# A minibinder for an FtsJ domain-containing protein from Strongyloidea

The binder covers an exposed β-strand and a neighbouring, largely hydrophobic patch of helices and loops on the target, an FtsJ domain-containing protein from Strongyloidea.

Target sequence: MAYCILLLGEKFKLIILDACGDVQTQTRICPANDFMKSGVIKDIARVLEDNGVLTVNIISSRDFAANEEDVLAAYEEHFKTCFLLRYSEVQRLLVCTQREGWNFDKQKKRFMKNFRNVDDRFDFGLADIIYREN

Starting binder: DIPFLLIINKDYLKKKLKNDEDKIEFLEKELKTFMKAAAAAMAFIDNPEDQEEILKKMKEIIKEIFEKIKELEKKLK

Folding the sequences together gives this model.
Amino acid sequence: MAYCILLLGEKFKLIILDACGDVQTQTRICPANDFMKSGVIKDIARVLEDNGVLTVNIISSRDFAANEEDVLAAYEEHFKTCFLLRYSEVQRLLVCTQREGWNFDKQKKRFMKNFRNVDDRFDFGLADIIYREN
Amino acid sequence: DIPFLLIINKDYLKKKLKNDEDKIEFLEKELKTFMKAAAAAMAFIDNPEDQEEILKKMKEIIKEIFEKIKELEKKLK
Repeated sequence: MAYCILLLGEKFKLIILDACGDVQTQTRICPANDFMKSGVIKDIARVLEDNGVLTVNIISSRDFAANEEDVLAAYEEHFKTCFLLRYSEVQRLLVCTQREGWNFDKQKKRFMKNFRNVDDRFDFGLADIIYREN
Repeated sequence: DIPFLLIINKDYLKKKLKNDEDKIEFLEKELKTFMKAAAAAMAFIDNPEDQEEILKKMKEIIKEIFEKIKELEKKLK
């Protein structure tokens, strides 16, 4: 689905955006072009709870830094905080929130500690990669 | 119960995948993507009750993906 449905009175605590396109004129594969449009991003932000979290899968065939910067810039216009987690050379996850007072640079150590705790508890096998790449 | 929204573009997948081996590879990548997103969301939320509900929702999605992978692997044998 390319567009969010207006939901009266309901908001989401977690939104996972993993919508990829087959674009011939650019190297960004995920997110698809529809999810780079300001109106669509604004609608996503509107249905996210104030303490909720949005994750956006970012995959590119090349131009990795430019593409991740483009996605970050587009989403930062509509969220109080966005930050990137790097999983590899080609894959990033953008994390956005409307949470007040949260700042990734100041809270990175706590986030990374929480990530390791979550990874240890649920056996995702991701903590060492995240520590290395971020 | 946590209000959760998953946004995916299923039409892209149907058009690009021409055989069961490619479908399996795609589904394995989707499984890893959901795990990565779930782990990051849990680390950010930092509330044990919410983390358990997120995991519960993600296990439902992962189970569906895994069952589809198994179905496709059986067809290749």

The 77-residue binder lays its own strand alongside the target's and rests its second and third helices on the patch. No binder here has been made or tested, and all structures and binding effects are predictions. Each step compares one change with the parent sequence, the best design so far.

## Step 1: leucine 5 to phenylalanine

Predicted binding is unchanged when leucine 5 becomes phenylalanine. In the binder's strand, leucine contacts target Phe12 and Ile15 and forms backbone hydrogen bonds with Leu14 and Ile16. The ring only grazes target Phe12 and Leu14, so the contacts do not explain the even result. Leucine stays.

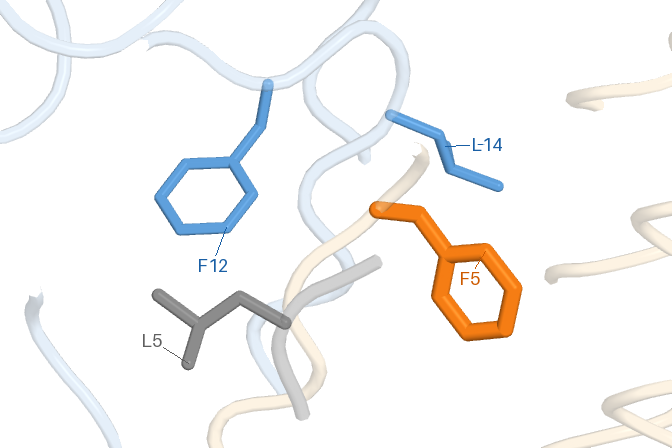
Leucine 5 (gray, old binder overlaid on the new pose) to phenylalanine (orange), with target Phe12 and Leu14 (blue). These views use one predicted model apiece and draw its polar contacts as dashes; the discussion ignores those that don't recur across predictions.

## Step 2: lysine 36 to threonine

Changing lysine 36 to threonine is predicted to improve binding. From the second helix, lysine reaches target Tyr87, Gln91 and Leu126, while threonine touches only Tyr87. Elsewhere, binder Asn9 gains backbone-to-backbone hydrogen bonds with target Asp18 and Cys20, so the shorter side chain may let the strands pair further. This becomes the parent sequence.

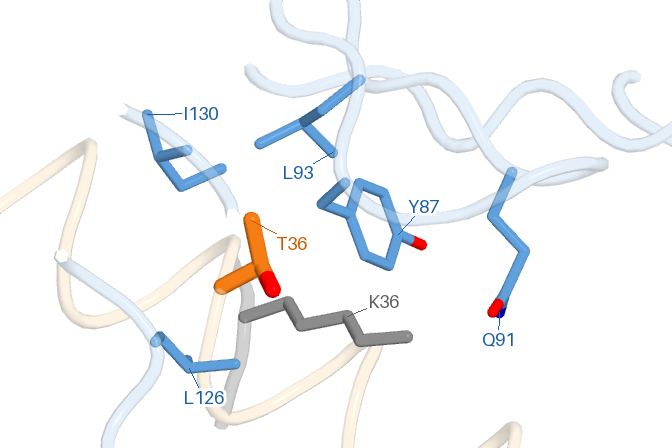
Lysine 36 to threonine, with target Tyr87, Gln91 and Leu126.

## Step 3: aspartate 50 to tyrosine

Swapping aspartate 50 for tyrosine is predicted to be neutral. This third-helix position loses its salt bridge to target Lys13 but still lies against that residue, suggesting that the charge pair is dispensable. Aspartate is retained.

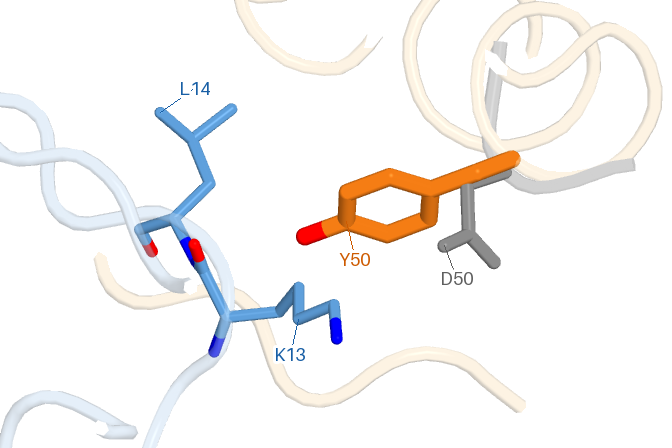
Aspartate 50 to tyrosine, with target Lys13 and Leu14.

## Step 4: lysine 32 to tryptophan

With tryptophan replacing lysine 32, predicted binding is unchanged. Lysine, in the second helix, touches target Tyr87, and the indole adds Ser88 and Ile129. Binder Met35 loses target Leu126, however, which may offset the gain. Lysine remains.

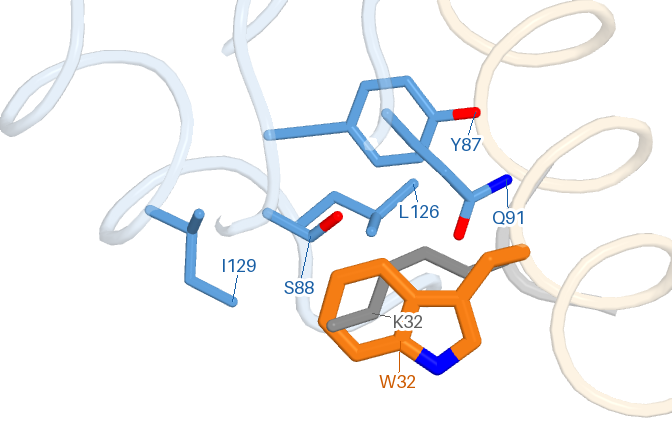
Lysine 32 to tryptophan, with target Tyr87, Ser88 and Ile129.

## Step 5: alanine 40 to leucine

Changing alanine 40 to leucine is predicted to impair binding. Alanine sits in the second helix, just within reach of target Leu85, Leu93, Val95, Phe111 and Phe115. Leucine engages most of these, but binder Ala43 loses its hydrogen bond to target Asn114, and binder Asp46 its salt bridge to target Arg110. The bulk may displace the helix end, and the change is dropped.

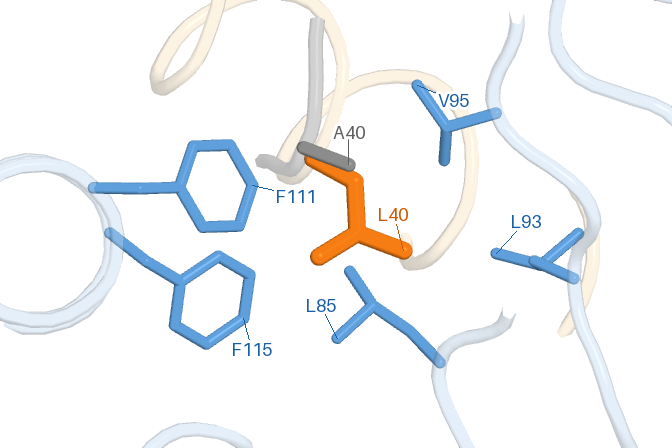
Alanine 40 to leucine, with target Leu85, Leu93, Phe111 and Phe115.

## Step 6: leucine 5 to tyrosine

Tyrosine in place of leucine 5 ranks worse. It keeps the backbone bond to target Leu14 but loses the one to Ile16, along with the Phe12 and Ile15 contacts. Like phenylalanine, it seems to fit the strand pairing less well than leucine, which stays.

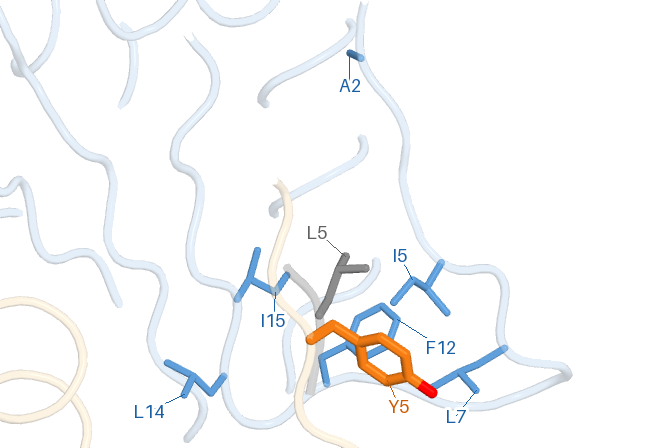
Leucine 5 to tyrosine, with target Phe12, Leu14 and Ile15.

## Step 7: leucine 5 to phenylalanine, with threonine 36

Changing leucine 5 to phenylalanine in the current parent sequence is predicted to be deleterious. The binder moves, the ring meets target Cys4, and leucine's backbone bonds disappear. A change tolerated in step 1 is rejected here, so its cost appears to depend on the surrounding sequence.

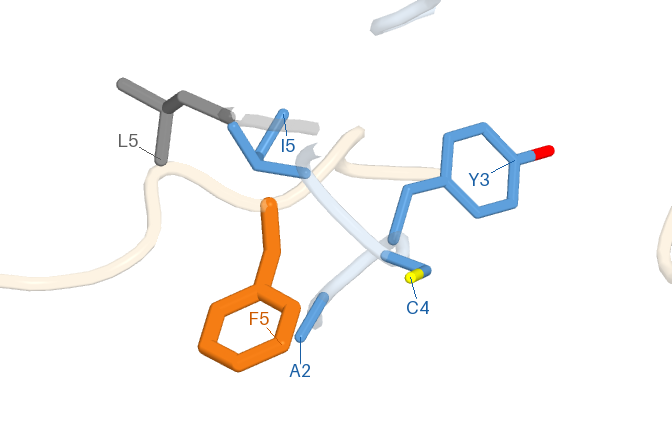
Leucine 5 to phenylalanine, old binder overlaid on the new pose, with target Tyr3 and Cys4.

## Step 8: methionine 35 to phenylalanine

Predicted binding is reduced when methionine 35 becomes phenylalanine. Both touch target Phe124 and Leu126 from the second helix, but binder Asn9 loses its backbone bonds to target Asp18 and Cys20. The rigid ring may alter how helix and strand sit together. Methionine stays.

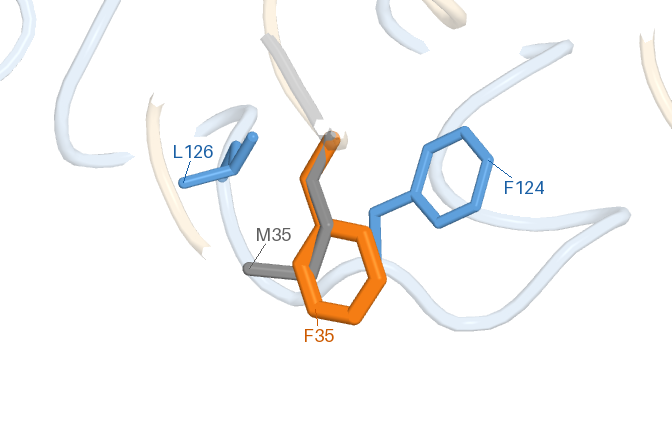
Methionine 35 to phenylalanine, with target Phe124 and Leu126.

## Step 9: methionine 58 to lysine

Changing methionine 58 to lysine is predicted to impair binding severely. Methionine reaches from the third helix to target Ile16, whereas lysine lies against target Phe124. Losing that contact and placing a charge in hydrophobic surroundings probably explain the penalty. The change is discarded.

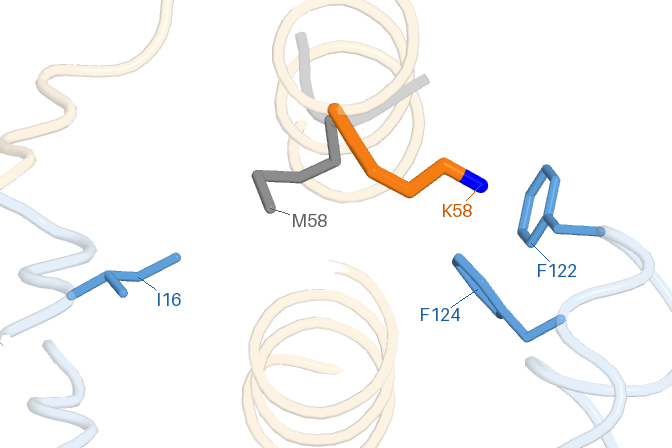
Methionine 58 to lysine, with target Ile16, Phe122 and Phe124.

## Step 10: isoleucine 7 to asparagine

Asparagine in place of isoleucine 7 ranks worse. Isoleucine touches target Leu17 and Phe35 while its backbone pairs with Ile16 and Asp18. Asparagine, polar and less suited to strands, holds no lasting contact, and binder Pro3 also loses its backbone bonds. Isoleucine is kept.

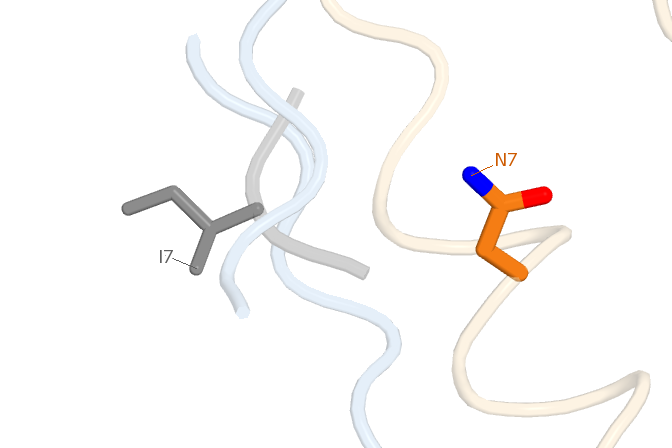
Isoleucine 7 to asparagine, old binder overlaid on the new pose, with no target residue close enough to draw.

## Step 11: alanine 43 to tyrosine

Changing alanine 43 to tyrosine is predicted to be neutral. Near the end of the second helix, alanine contacts target Phe111, Asn114 and Phe115. Tyrosine adds target Trp102, Arg110 and a hydrogen bond to Gln107, but gives up Phe115 and the backbone bond to Asn114. The trade appears even, and alanine remains.

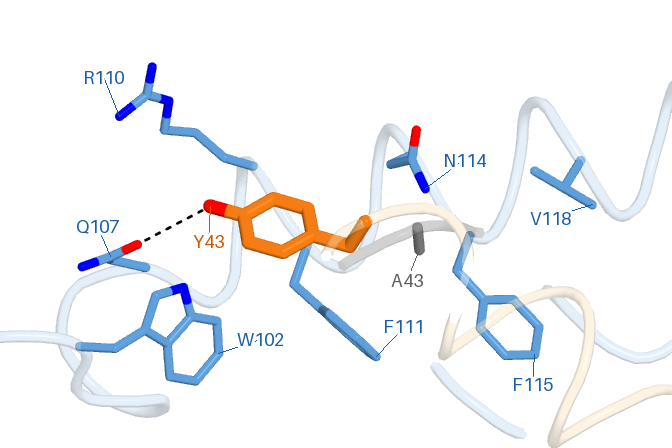
Alanine 43 to tyrosine, with target Trp102, Gln107, Arg110 and Asn114.

## Step 12: tyrosine 12 to phenylalanine

Predicted binding is unchanged when tyrosine 12 becomes phenylalanine. Either ring, in the first helix, rests on target Gly21 and Asp22, so the hydroxyl seems to contribute little. Tyrosine stays.

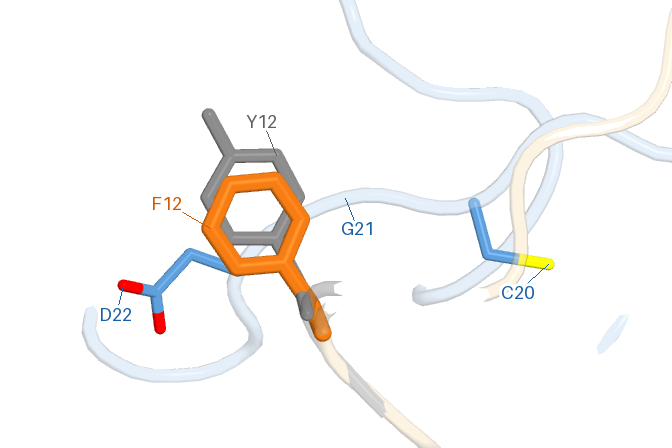
Tyrosine 12 to phenylalanine, with target Gly21 and Asp22.

## Step 13: isoleucine 7 to arginine

Replacing isoleucine 7 with arginine is predicted to be deleterious. The binder shifts, and arginine keeps none of isoleucine's contacts. Together with asparagine, this suggests that target Leu17 and Phe35 need a nonpolar partner to hold the strand in place. The change is rejected.

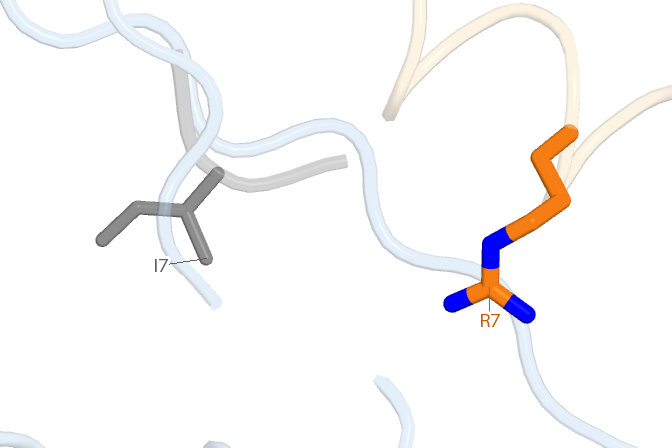
Isoleucine 7 to arginine, old binder overlaid on the new pose, with no target residue near enough to show.

## Step 14: isoleucine 54 to tryptophan

Tryptophan in place of isoleucine 54 ranks far worse. This third-helix position still touches target Leu14 and adds Lys13, but binder Pro3 loses its backbone bond to Leu14. Crowding is plausible, although that bond also disappears in neutral steps, so the contacts leave the size of the penalty unexplained. Isoleucine stays.

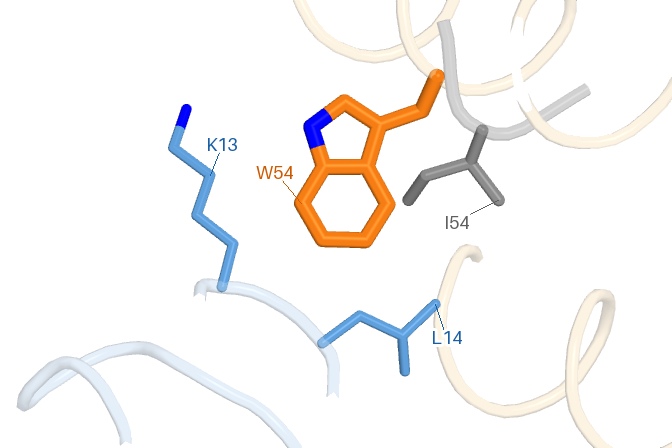
Isoleucine 54 to tryptophan, with target Lys13 and Leu14.

## Step 15: alanine 40 to valine

Changing alanine 40 to valine leaves predicted binding unchanged. Valine turns glancing contacts with target Leu93, Val95, Phe111 and Phe115 into closer ones. The pocket apparently accommodates valine, though not the longer leucine, without rewarding it. Alanine is retained.

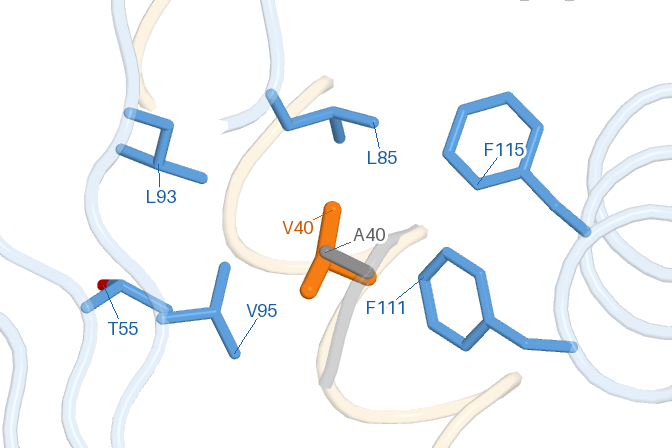
Alanine 40 to valine, with target Leu93, Val95, Phe111 and Phe115.

## Step 16: lysine 29 to phenylalanine

Swapping lysine 29 for phenylalanine is predicted to be neutral. This second-helix position still touches target Gln91, trading a backbone hydrogen bond with it for contact with target Val90. The two seem comparable in value, and lysine remains.

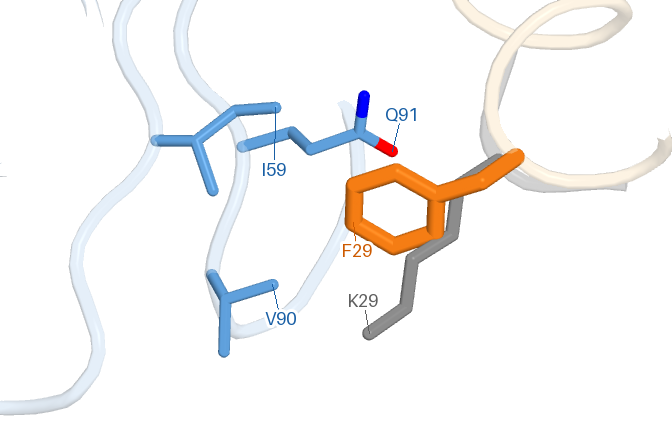
Lysine 29 to phenylalanine, with target Val90 and Gln91.

## Step 17: leucine 55 to phenylalanine

Predicted binding is improved when leucine 55 becomes phenylalanine. From the third helix, leucine touches target Phe122, while the ring spans both Phe122 and Phe124. Binder Ala39 and Met42 also regain contact with target Phe124, so the ring probably completes an aromatic cluster. This becomes the parent sequence.

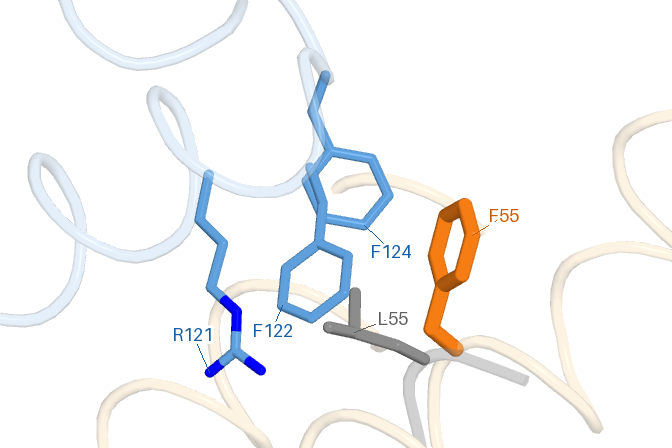
Leucine 55 to phenylalanine, with target Phe122 and Phe124.

## Step 18: leucine 6 to tyrosine

Changing leucine 6 to tyrosine is predicted to impair binding. Both touch target Ile16 from the strand, but binder Lys10 loses target Asp18 and binder Met35 loses target Leu126. The larger, more polar side chain may disturb the fit between strand and helices. Leucine stays.

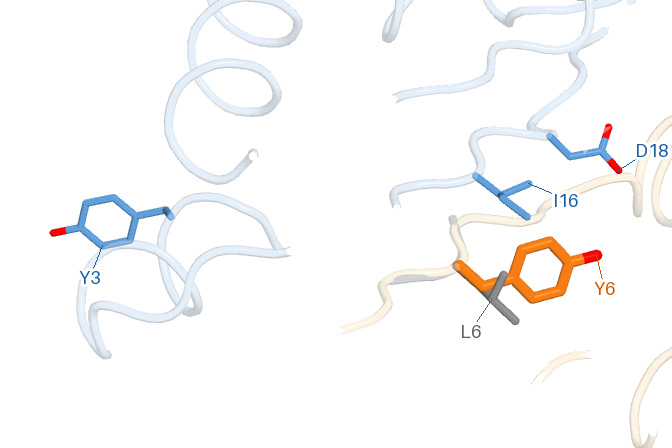
Leucine 6 to tyrosine, with target Tyr3, Ile16 and Asp18.

## The final design

The best design carries lysine 36 to threonine and leucine 55 to phenylalanine. It ranks far better than the start, and its interface is predicted with confidence.

Final binder: DIPFLLIINKDYLKKKLKNDEDKIEFLEKELKTFMTAAAAAMAFIDNPEDQEEIFKKMKEIIKEIFEKIKELEKKLK

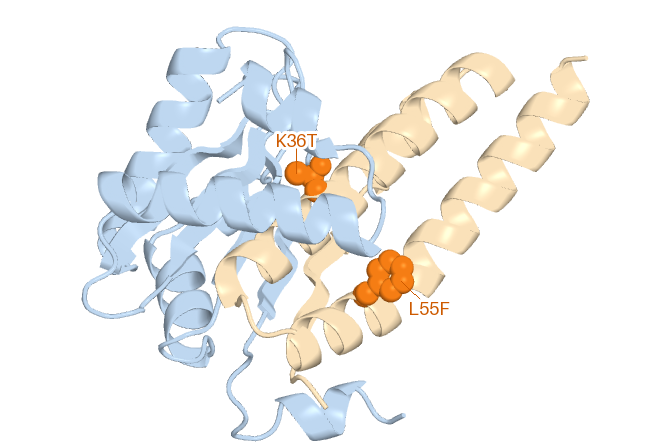
The final complex, with the target pale blue, the binder pale orange and the changed side chains as orange spheres.

## What this target wants from a binder

The predictions favor a binder strand paired with the target from Lys13 to Cys20, with leucine at binder positions 5 and 6 and isoleucine at 7. Aromatic rings at 5 and 6, and polar or charged residues at 7, are best avoided.

On the helices, they favor threonine over lysine at binder position 36, phenylalanine at 55 against target Phe122 and Phe124, and methionine at 35. Position 40 suits a small residue, alanine or valine. Binder Ile54 and Met58 cover target Leu14 and Ile16, and the largest predicted losses come from bulk at 54 and charge at 58. Binder positions 12, 29, 32, 43 and 50 accept the aromatic replacements tried, with no predicted gain.